Client: My target is a GreA/GreB transcription elongation factor C-terminal domain-containing protein from Bdellovibrionales: MDKLKFIEHVRSQLLKDMAVLKEAARATAEAATHEESKPENEYDTRGLEASYLAGAQSKRIVETEELLVIYKHLEPKMFGPNDPISATALVQVELNDKKMFFFLMPKGGGLNIDFEGQRIQTITPNSPLGEALLGLKVGQVAIVEKGDQVLEYEILSVQ

The starting design is a 64-residue minibinder: GLEDLRNYMSPDDLAMKIINFLKQNPSEEEVEELKEIIEEAGVFDSREDEEELKGIVEFYESLQ

Modelled complex:
Amino acid sequence: MDKLKFIEHVRSQLLKDMAVLKEAARATAEAATHEESKPENEYDTRGLEASYLAGAQSKRIVETEELLVIYKHLEPKMFGPNDPISATALVQVELNDKKMFFFLMPKGGGLNIDFEGQRIQTITPNSPLGEALLGLKVGQVAIVEKGDQVLEYEILSVQ
Amino acid sequence: GLEDLRNYMSPDDLAMKIINFLKQNPSEEEVEELKEIIEEAGVFDSREDEEELKGIVEFYESLQ
């Protein structure tokens, strides 16, 4: 997988997401101020939906703008099997015989990117898996506790 | 349905799906399963995003 082409692809996806977010924010703001959208009684949740979404969308627009700048100037580190995982690592793991790709970044976790027939998810060190991956190397196991389950992600490759 | 909630593109997309699901007035069992889906998503998302998603459910429950 070509990391620079992947990074350009993420930037392209973020531009598309920005356009969608701005249009959704406009529509949400219109709905929140529209007289027909106001609650008639305490059981009408349409105003709740519009007010909550407007706030979340505004925050997300700002975050996406920041991510676009980060990705535009990103100089990714190249990782070998003996290099400890850190920011810009593209990591392949295995959990329960399923292989997954993660891209570790300081910001912008939770994106699902389809690139060259693979699903890559972005994660941050603030996520349970991102926190567990930091400092590990190929062949080691990232351990994530979720409720009463223990998830063991074996690190297959790092780029 | 609940399986559609696992097929999201971003934390904001998941938040919108959660709100739409909650508008359908789901059962207590369905709300508990929703919480499990949010916890699964939180493995990959930032911890801050997970808390925001949980906040949507908590706010909904406070209105019931």

Where do the two meet?

Consultant: Binder helices 2 and 4 lie against a helical stretch of the target that includes L48, E49, Y52 and R60. In helix 3, binder V43 and F44 sit by target L129 and the neighboring strands, while the binder loop at Y8 and M9 makes backbone hydrogen bonds to target N112. All the structures and binding effects discussed here are computed, not measured.

Client: Call the best design so far the parent, and take each substitution as a change to that binder. What does D12Q do?

Consultant: Predicted affinity is about unchanged, so the parent stays. In helix 2, D12 forms a salt bridge with target R60. Glutamine gives up the charge but still rests against R60 and also reaches target L21, while binder Y60 meets target E49. Either the bridge is worth little or the added packing offsets its loss.

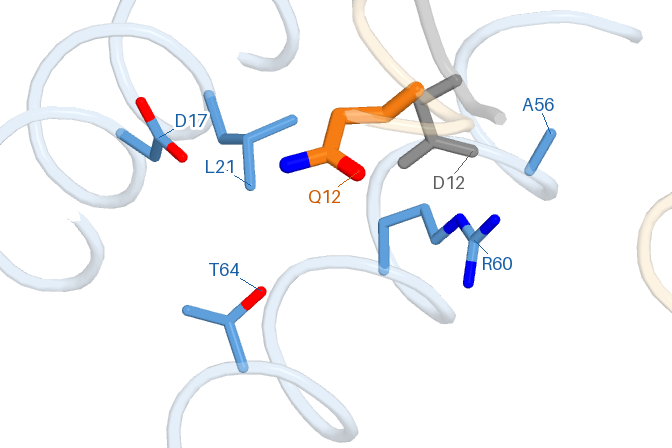
D12Q, with the old side chain in gray, the new one in orange, and target residues including L21 and R60 in blue. Dashes in these pictures mark polar contacts in a single prediction; the discussion ignores those that don't recur across predictions.

Client: And G42K, in helix 3?

Consultant: It ranks lower than the parent. The glycine only grazes target P128, and the mutant cannot be placed reliably, so the contacts offer no explanation. There may simply be too little room for a long side chain.

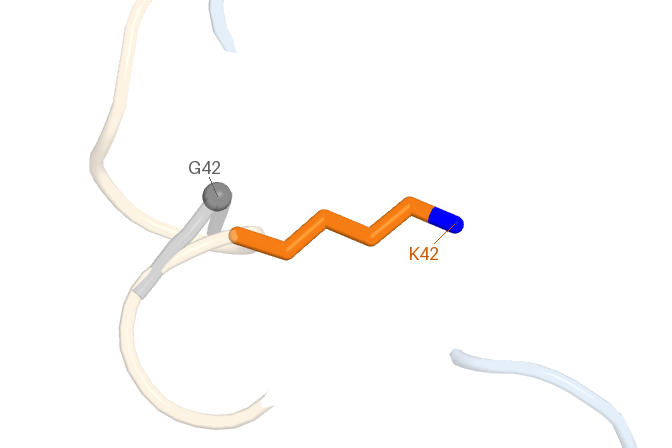
G42K, with no target residue near enough to be drawn.

Client: How does M9K compare?

Consultant: It is expected to enhance affinity and becomes the parent. This loop position makes the same backbone hydrogen bond to target N112 with either side chain. Binder D12 picks up packing against target L21, but the lysine itself shows no new contact that accounts for the gain.

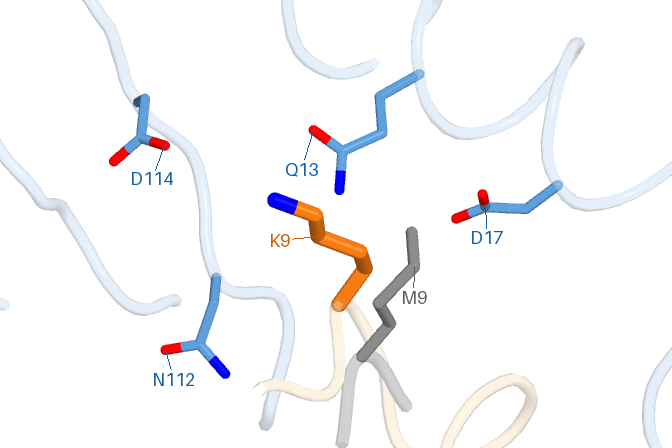
M9K beside target Q13, D17, N112 and D114.

Client: What happens with V43E?

Consultant: Predicted affinity decreases sharply. In helix 3, V43 leans on target K146 and shares a backbone hydrogen bond with target L129. Glutamate might seem a natural partner for that lysine, yet the mutant has no dependable modelled arrangement. The surroundings are largely nonpolar, so burying a charge there is probably costly.

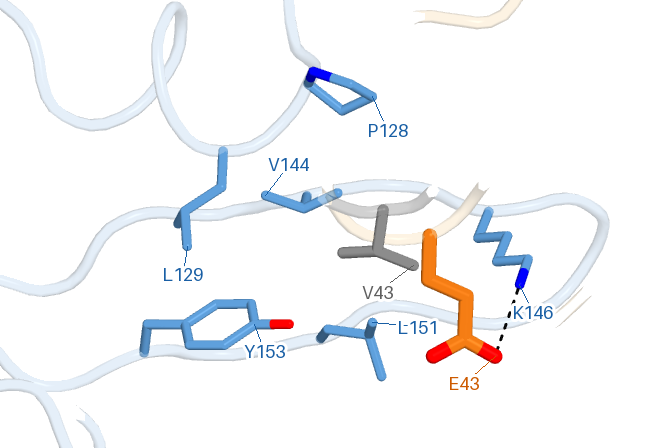
V43E among target L129, V144, K146 and Y153.

Client: And V43Y at the same position?

Consultant: This mutant scores below the parent. Tyrosine keeps valine's contacts and adds target P128 and V144. Elsewhere some packing is gained, but binder R47 loses its backbone bond to target N126, and binder E50 its salt bridge to target K146. The larger ring may fit only by displacing its neighbors, and valine stays.

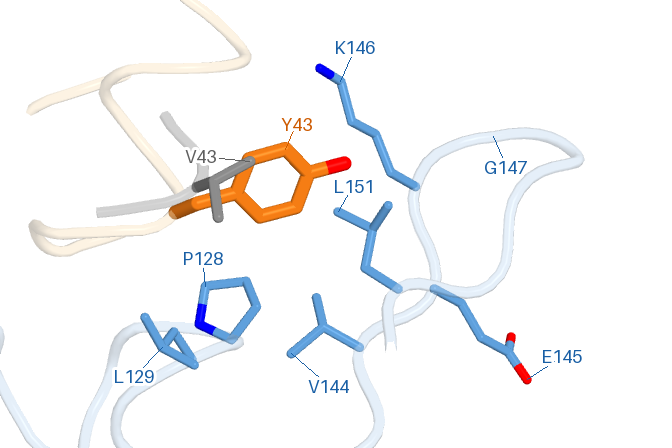
V43Y with target P128, L129, V144 and K146.

Client: What about E48K, in helix 4?

Consultant: It is expected to hurt. E48 makes only glancing contact with target N126, but the lysine puts a positive charge near target K59. Repulsion is the likely cause, suggesting that charge can matter even at the edge of an interface.

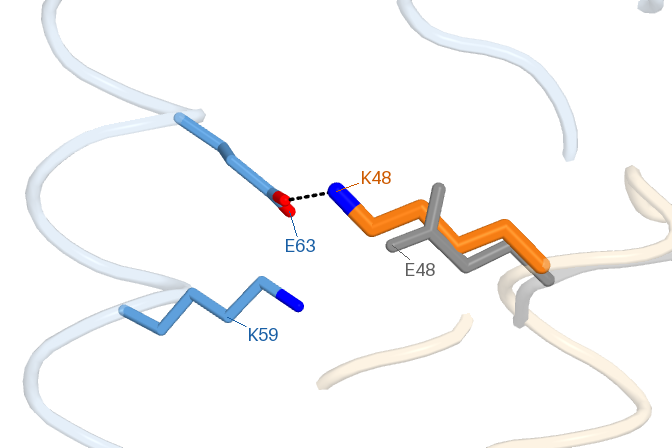
E48K near target K59 and E63.

Client: How does E52L fare?

Consultant: It ranks about level with the parent and is not kept. Binder E52, in helix 4, forms a salt bridge with target K59 but also lies near the negative target E63. Leucine drops both interactions and settles against target Y52, apparently an even trade.

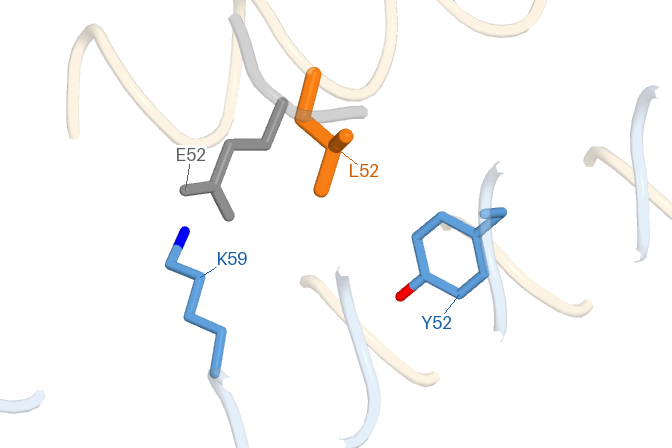
E52L alongside target Y52 and K59.

Client: What does I56V do?

Consultant: It is expected to reduce affinity. In this parent, I56 of helix 4 only brushes target Y52, whereas valine packs against the ring despite being one carbon smaller. Those contacts do not explain the loss.

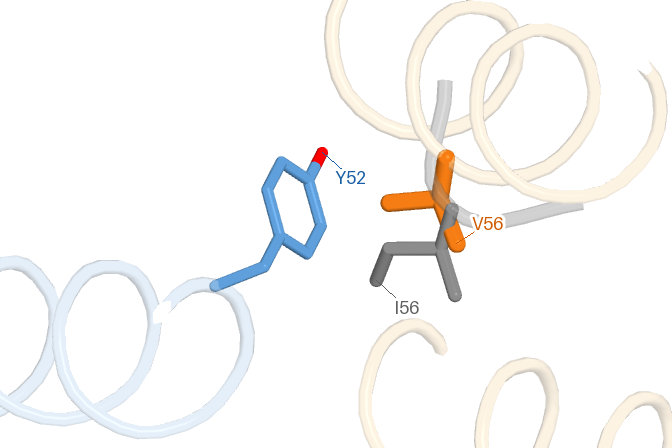
I56V next to target Y52.

Client: And P11I?

Consultant: That one ranks lower. Binder P11 rests on target G110 at the start of helix 2. Isoleucine hardly reaches that glycine, and binder R47 loses its backbone bond to target N126. Proline often suits the first turn of a helix, and its compact ring may also fit best against this target loop.

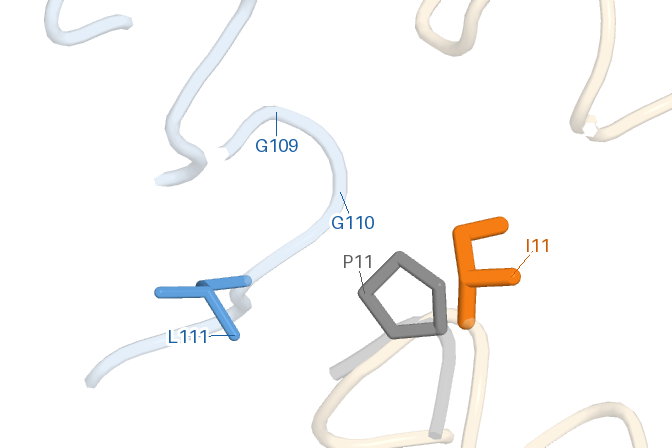
P11I by target G109, G110 and L111.

Client: Where does E52T come out?

Consultant: Predicted affinity holds roughly steady, and the parent remains. Like leucine, threonine exchanges the salt bridge to target K59 for packing against target Y52. A small polar residue thus serves about as well as a charged or hydrophobic one, so the bridge appears replaceable.

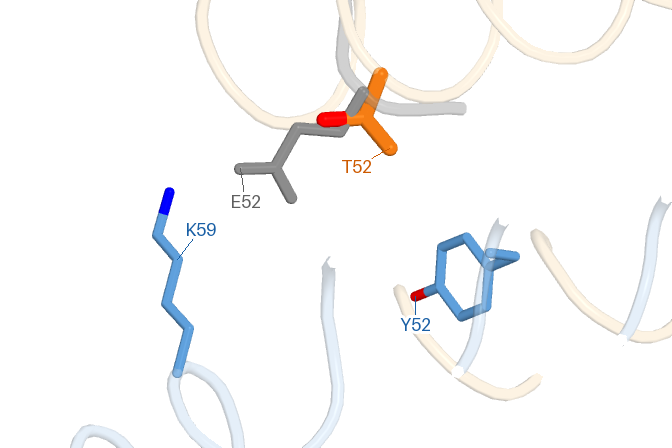
E52T with target Y52 and K59.

Client: What about D12Y?

Consultant: Predicted affinity increases greatly, making this the new parent. Aspartate has a salt bridge to target R60 and a hydrogen bond to target T64, but sits near the like charge of target E63. Tyrosine retains the packing against target L21 and R60, extends it to target Y52 and Q57, and hydrogen-bonds to Q57. Binder L22 also comes to rest on target L48. Since glutamine makes little difference here, the gain probably comes from the ring filling space and adding a hydrogen bond, more than from removing the charge.

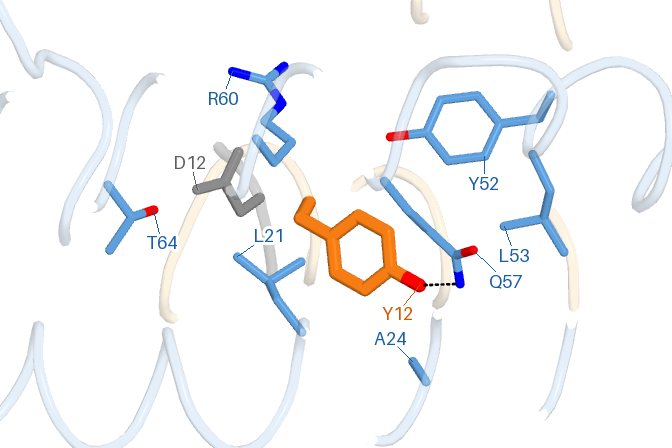
D12Y amid target L21, Y52, Q57 and R60.

Client: From that parent, what does Y12S do?

Consultant: It scores far below the parent. Serine has a hydroxyl too, but it only skims target L21 and R60 and loses the contacts with target Y52 and Q57. Binder I19 also comes off target E49. This supports the idea that position 12 needs tyrosine's size and reach.

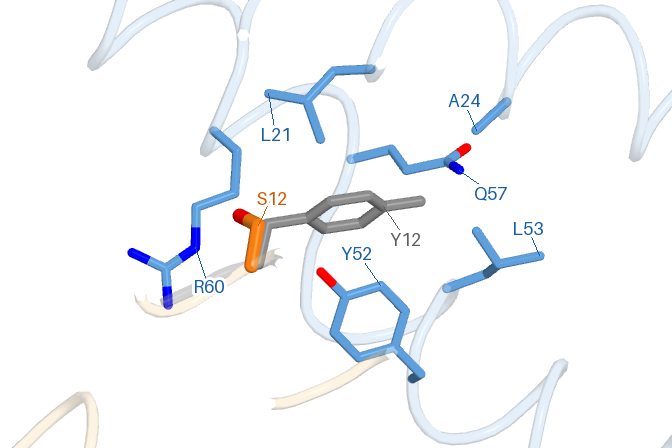
Y12S with target L21, Y52, Q57 and R60.

Client: And L22V, farther along helix 2?

Consultant: It is expected to reduce affinity substantially. Leucine lies against target L48, while the shorter valine keeps no consistent contact with the target. More distant interactions go too, including binder V43 against target Y153 and the salt bridge from binder D49 to target R60. Lost reach is a plausible cause, and valine's lower preference for helices may add to it.

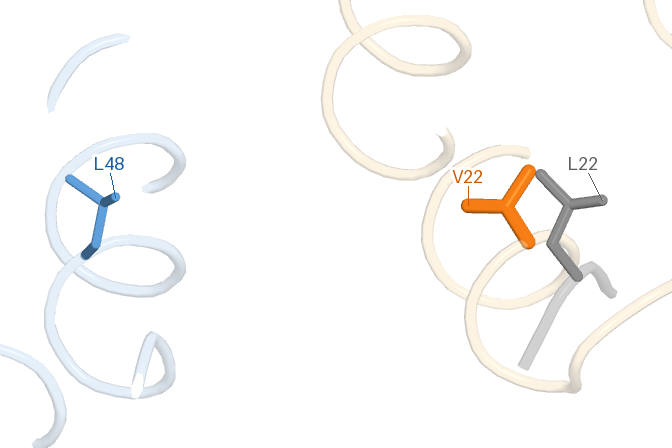
L22V opposite target L48.

Client: How does D45L compare?

Consultant: It ranks higher and is carried forward. In the loop between helices 3 and 4, D45 lightly touches target N126, S127 and P128. Leucine does likewise and also brushes target G110. Binder Y8 gains a hydrogen bond to target Q121, while binder P11 loses contact with target R60. An uncharged side chain may be easier to shield from water here, though such light contacts leave the reason uncertain.

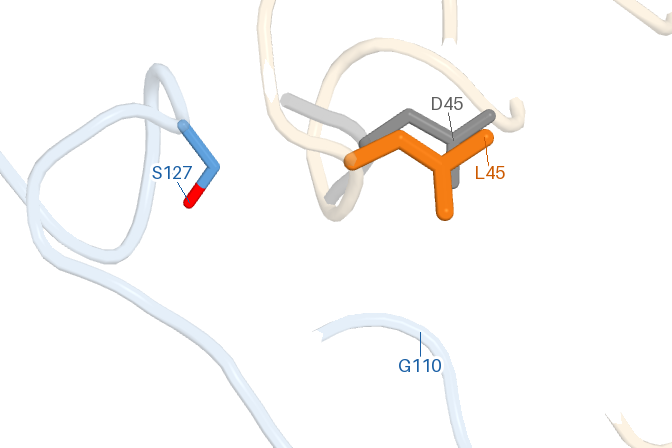
D45L near target G110 and S127.

Client: What is the effect of P11D?

Consultant: Predicted affinity decreases. In place of proline's packing, aspartate makes a backbone hydrogen bond to target G110 and a salt bridge to target R60. However, binder Y8, A15 and K23 lose their respective contacts with target Q121, Y52 and E49. As with isoleucine, removing proline may unsettle the seating of helix 2, which the new salt bridge seems unable to repay.

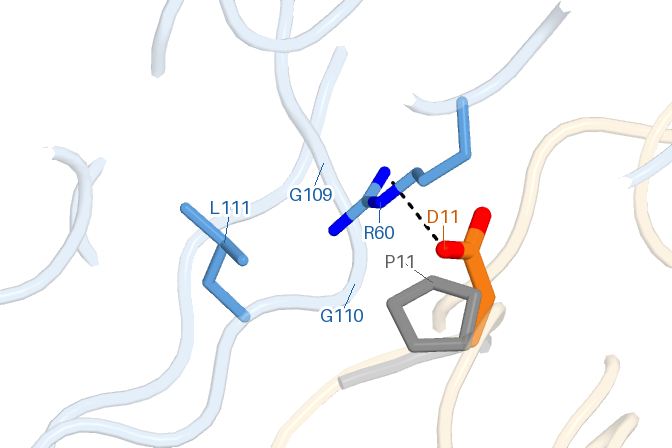
P11D beside target R60, G110 and L111.

Client: And E52Y?

Consultant: It scores about the same, so glutamate stays. In the current parent, binder E52 forms salt bridges with target K59 and R60, and both packs against and hydrogen-bonds to target Y52. The new tyrosine gives up the bridges, lies against target Y52 and A56, and bonds to the backbone of target Y52. Once again, different contacts seem to have similar worth.

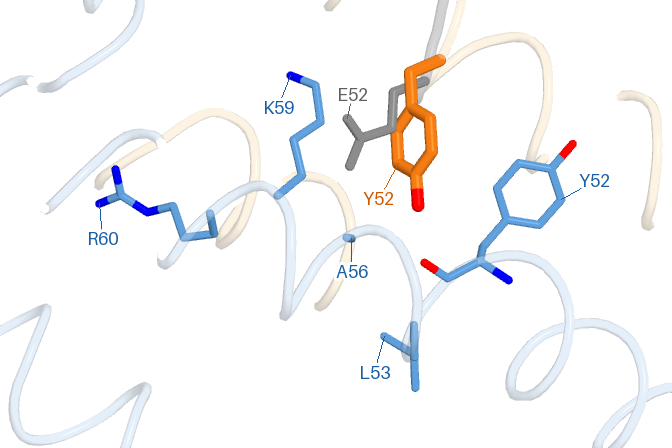
E52Y among target Y52, A56, K59 and R60.

Client: What happens with L45R?

Consultant: This substitution is expected to hurt badly. Leucine's light contacts with the target loops give way to a positive charge close to target R60, and binder E39 loses its salt bridge to target K146. Repulsion probably contributes. Charge pairing cannot be the whole story, though, because leucine also ranks higher than the negative aspartate.

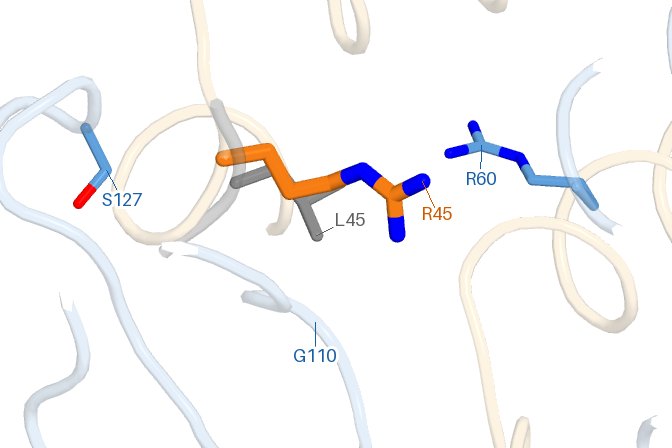
L45R with target R60, G110 and S127.

Client: How about E52D?

Consultant: Predicted affinity hardly moves, and the parent is retained. The shorter acid keeps the salt bridge to target K59 but loses glutamate's contacts with target Y52 and R60. Although binder position 52 looks well connected, none of its particular interactions appears essential.

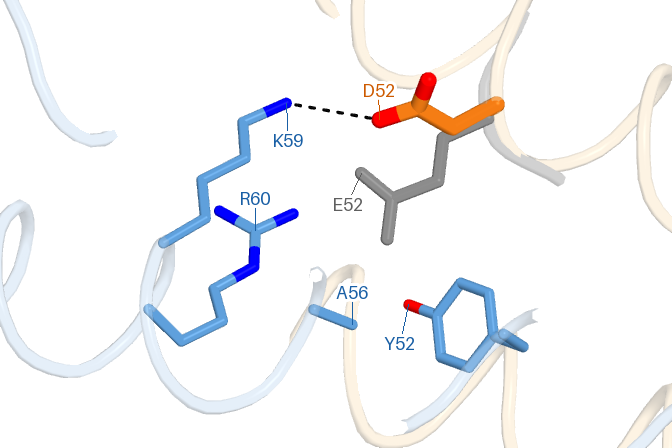
E52D alongside target Y52, K59 and R60.

Client: What does S10L do?

Consultant: It ranks far lower. S10, in the loop before helix 2, makes only faint contact with target G110 and L111. Leucine packs against target D17 and L111, but the hydrogen bonds from binder Y8 to target Q121 and binder E52 to target Y52 disappear. Binder D49 and K54 also end up near like charges on the target. Serine often caps the start of a helix, so a bulky replacement may shift how the binder sits.

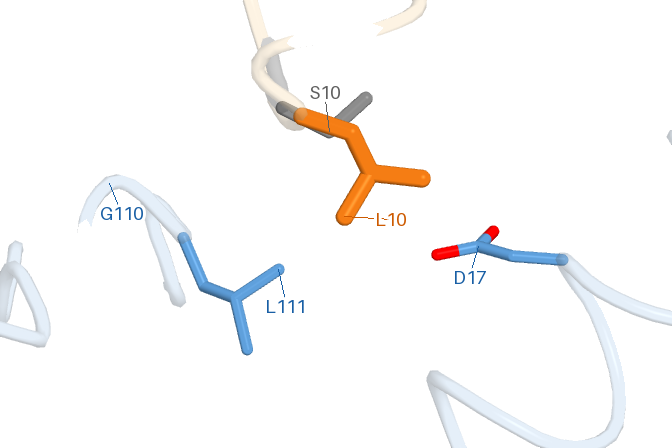
S10L by target D17, G110 and L111.

Client: Which design is best overall?

Consultant: The one carrying M9K/D12Y/D45L. It ranks far higher than the start, and its interface is predicted with confidence. Its sequence is: GLEDLRNYKSPYDLAMKIINFLKQNPSEEEVEELKEIIEEAGVFLSREDEEELKGIVEFYESLQ

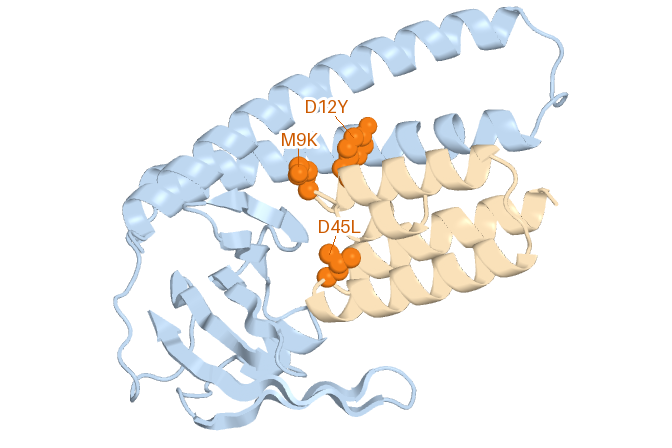
The whole final complex, with the target in pale blue, the binder in pale orange and the M9K/D12Y/D45L side chains as orange spheres.

Client: So what does this target want from a binder?

Consultant: The predictions favor close packing along its helical face. That means tyrosine at binder position 12, reaching target L21, Q57 and R60, and leucine at 22, long enough to meet target L48. By the target's strands, they favor a compact nonpolar valine at binder position 43. Its neighbor F44 lies against target F102, L129 and Y153, although no mutant tests it.

Around those anchors, the preferred binder residues are lysine at 9, serine at 10, proline at 11, glycine at 42, leucine at 45 and isoleucine at 56. Binder position 52 accepts acidic, polar, aliphatic and aromatic side chains about equally.

The predictions argue against shortening the binder side chains at 12 or 22, putting an acid or a large ring at 43, and adding bulk at 10 or 42. They also disfavor positive charge at binder positions 45 and 48, where it faces target R60 and K59.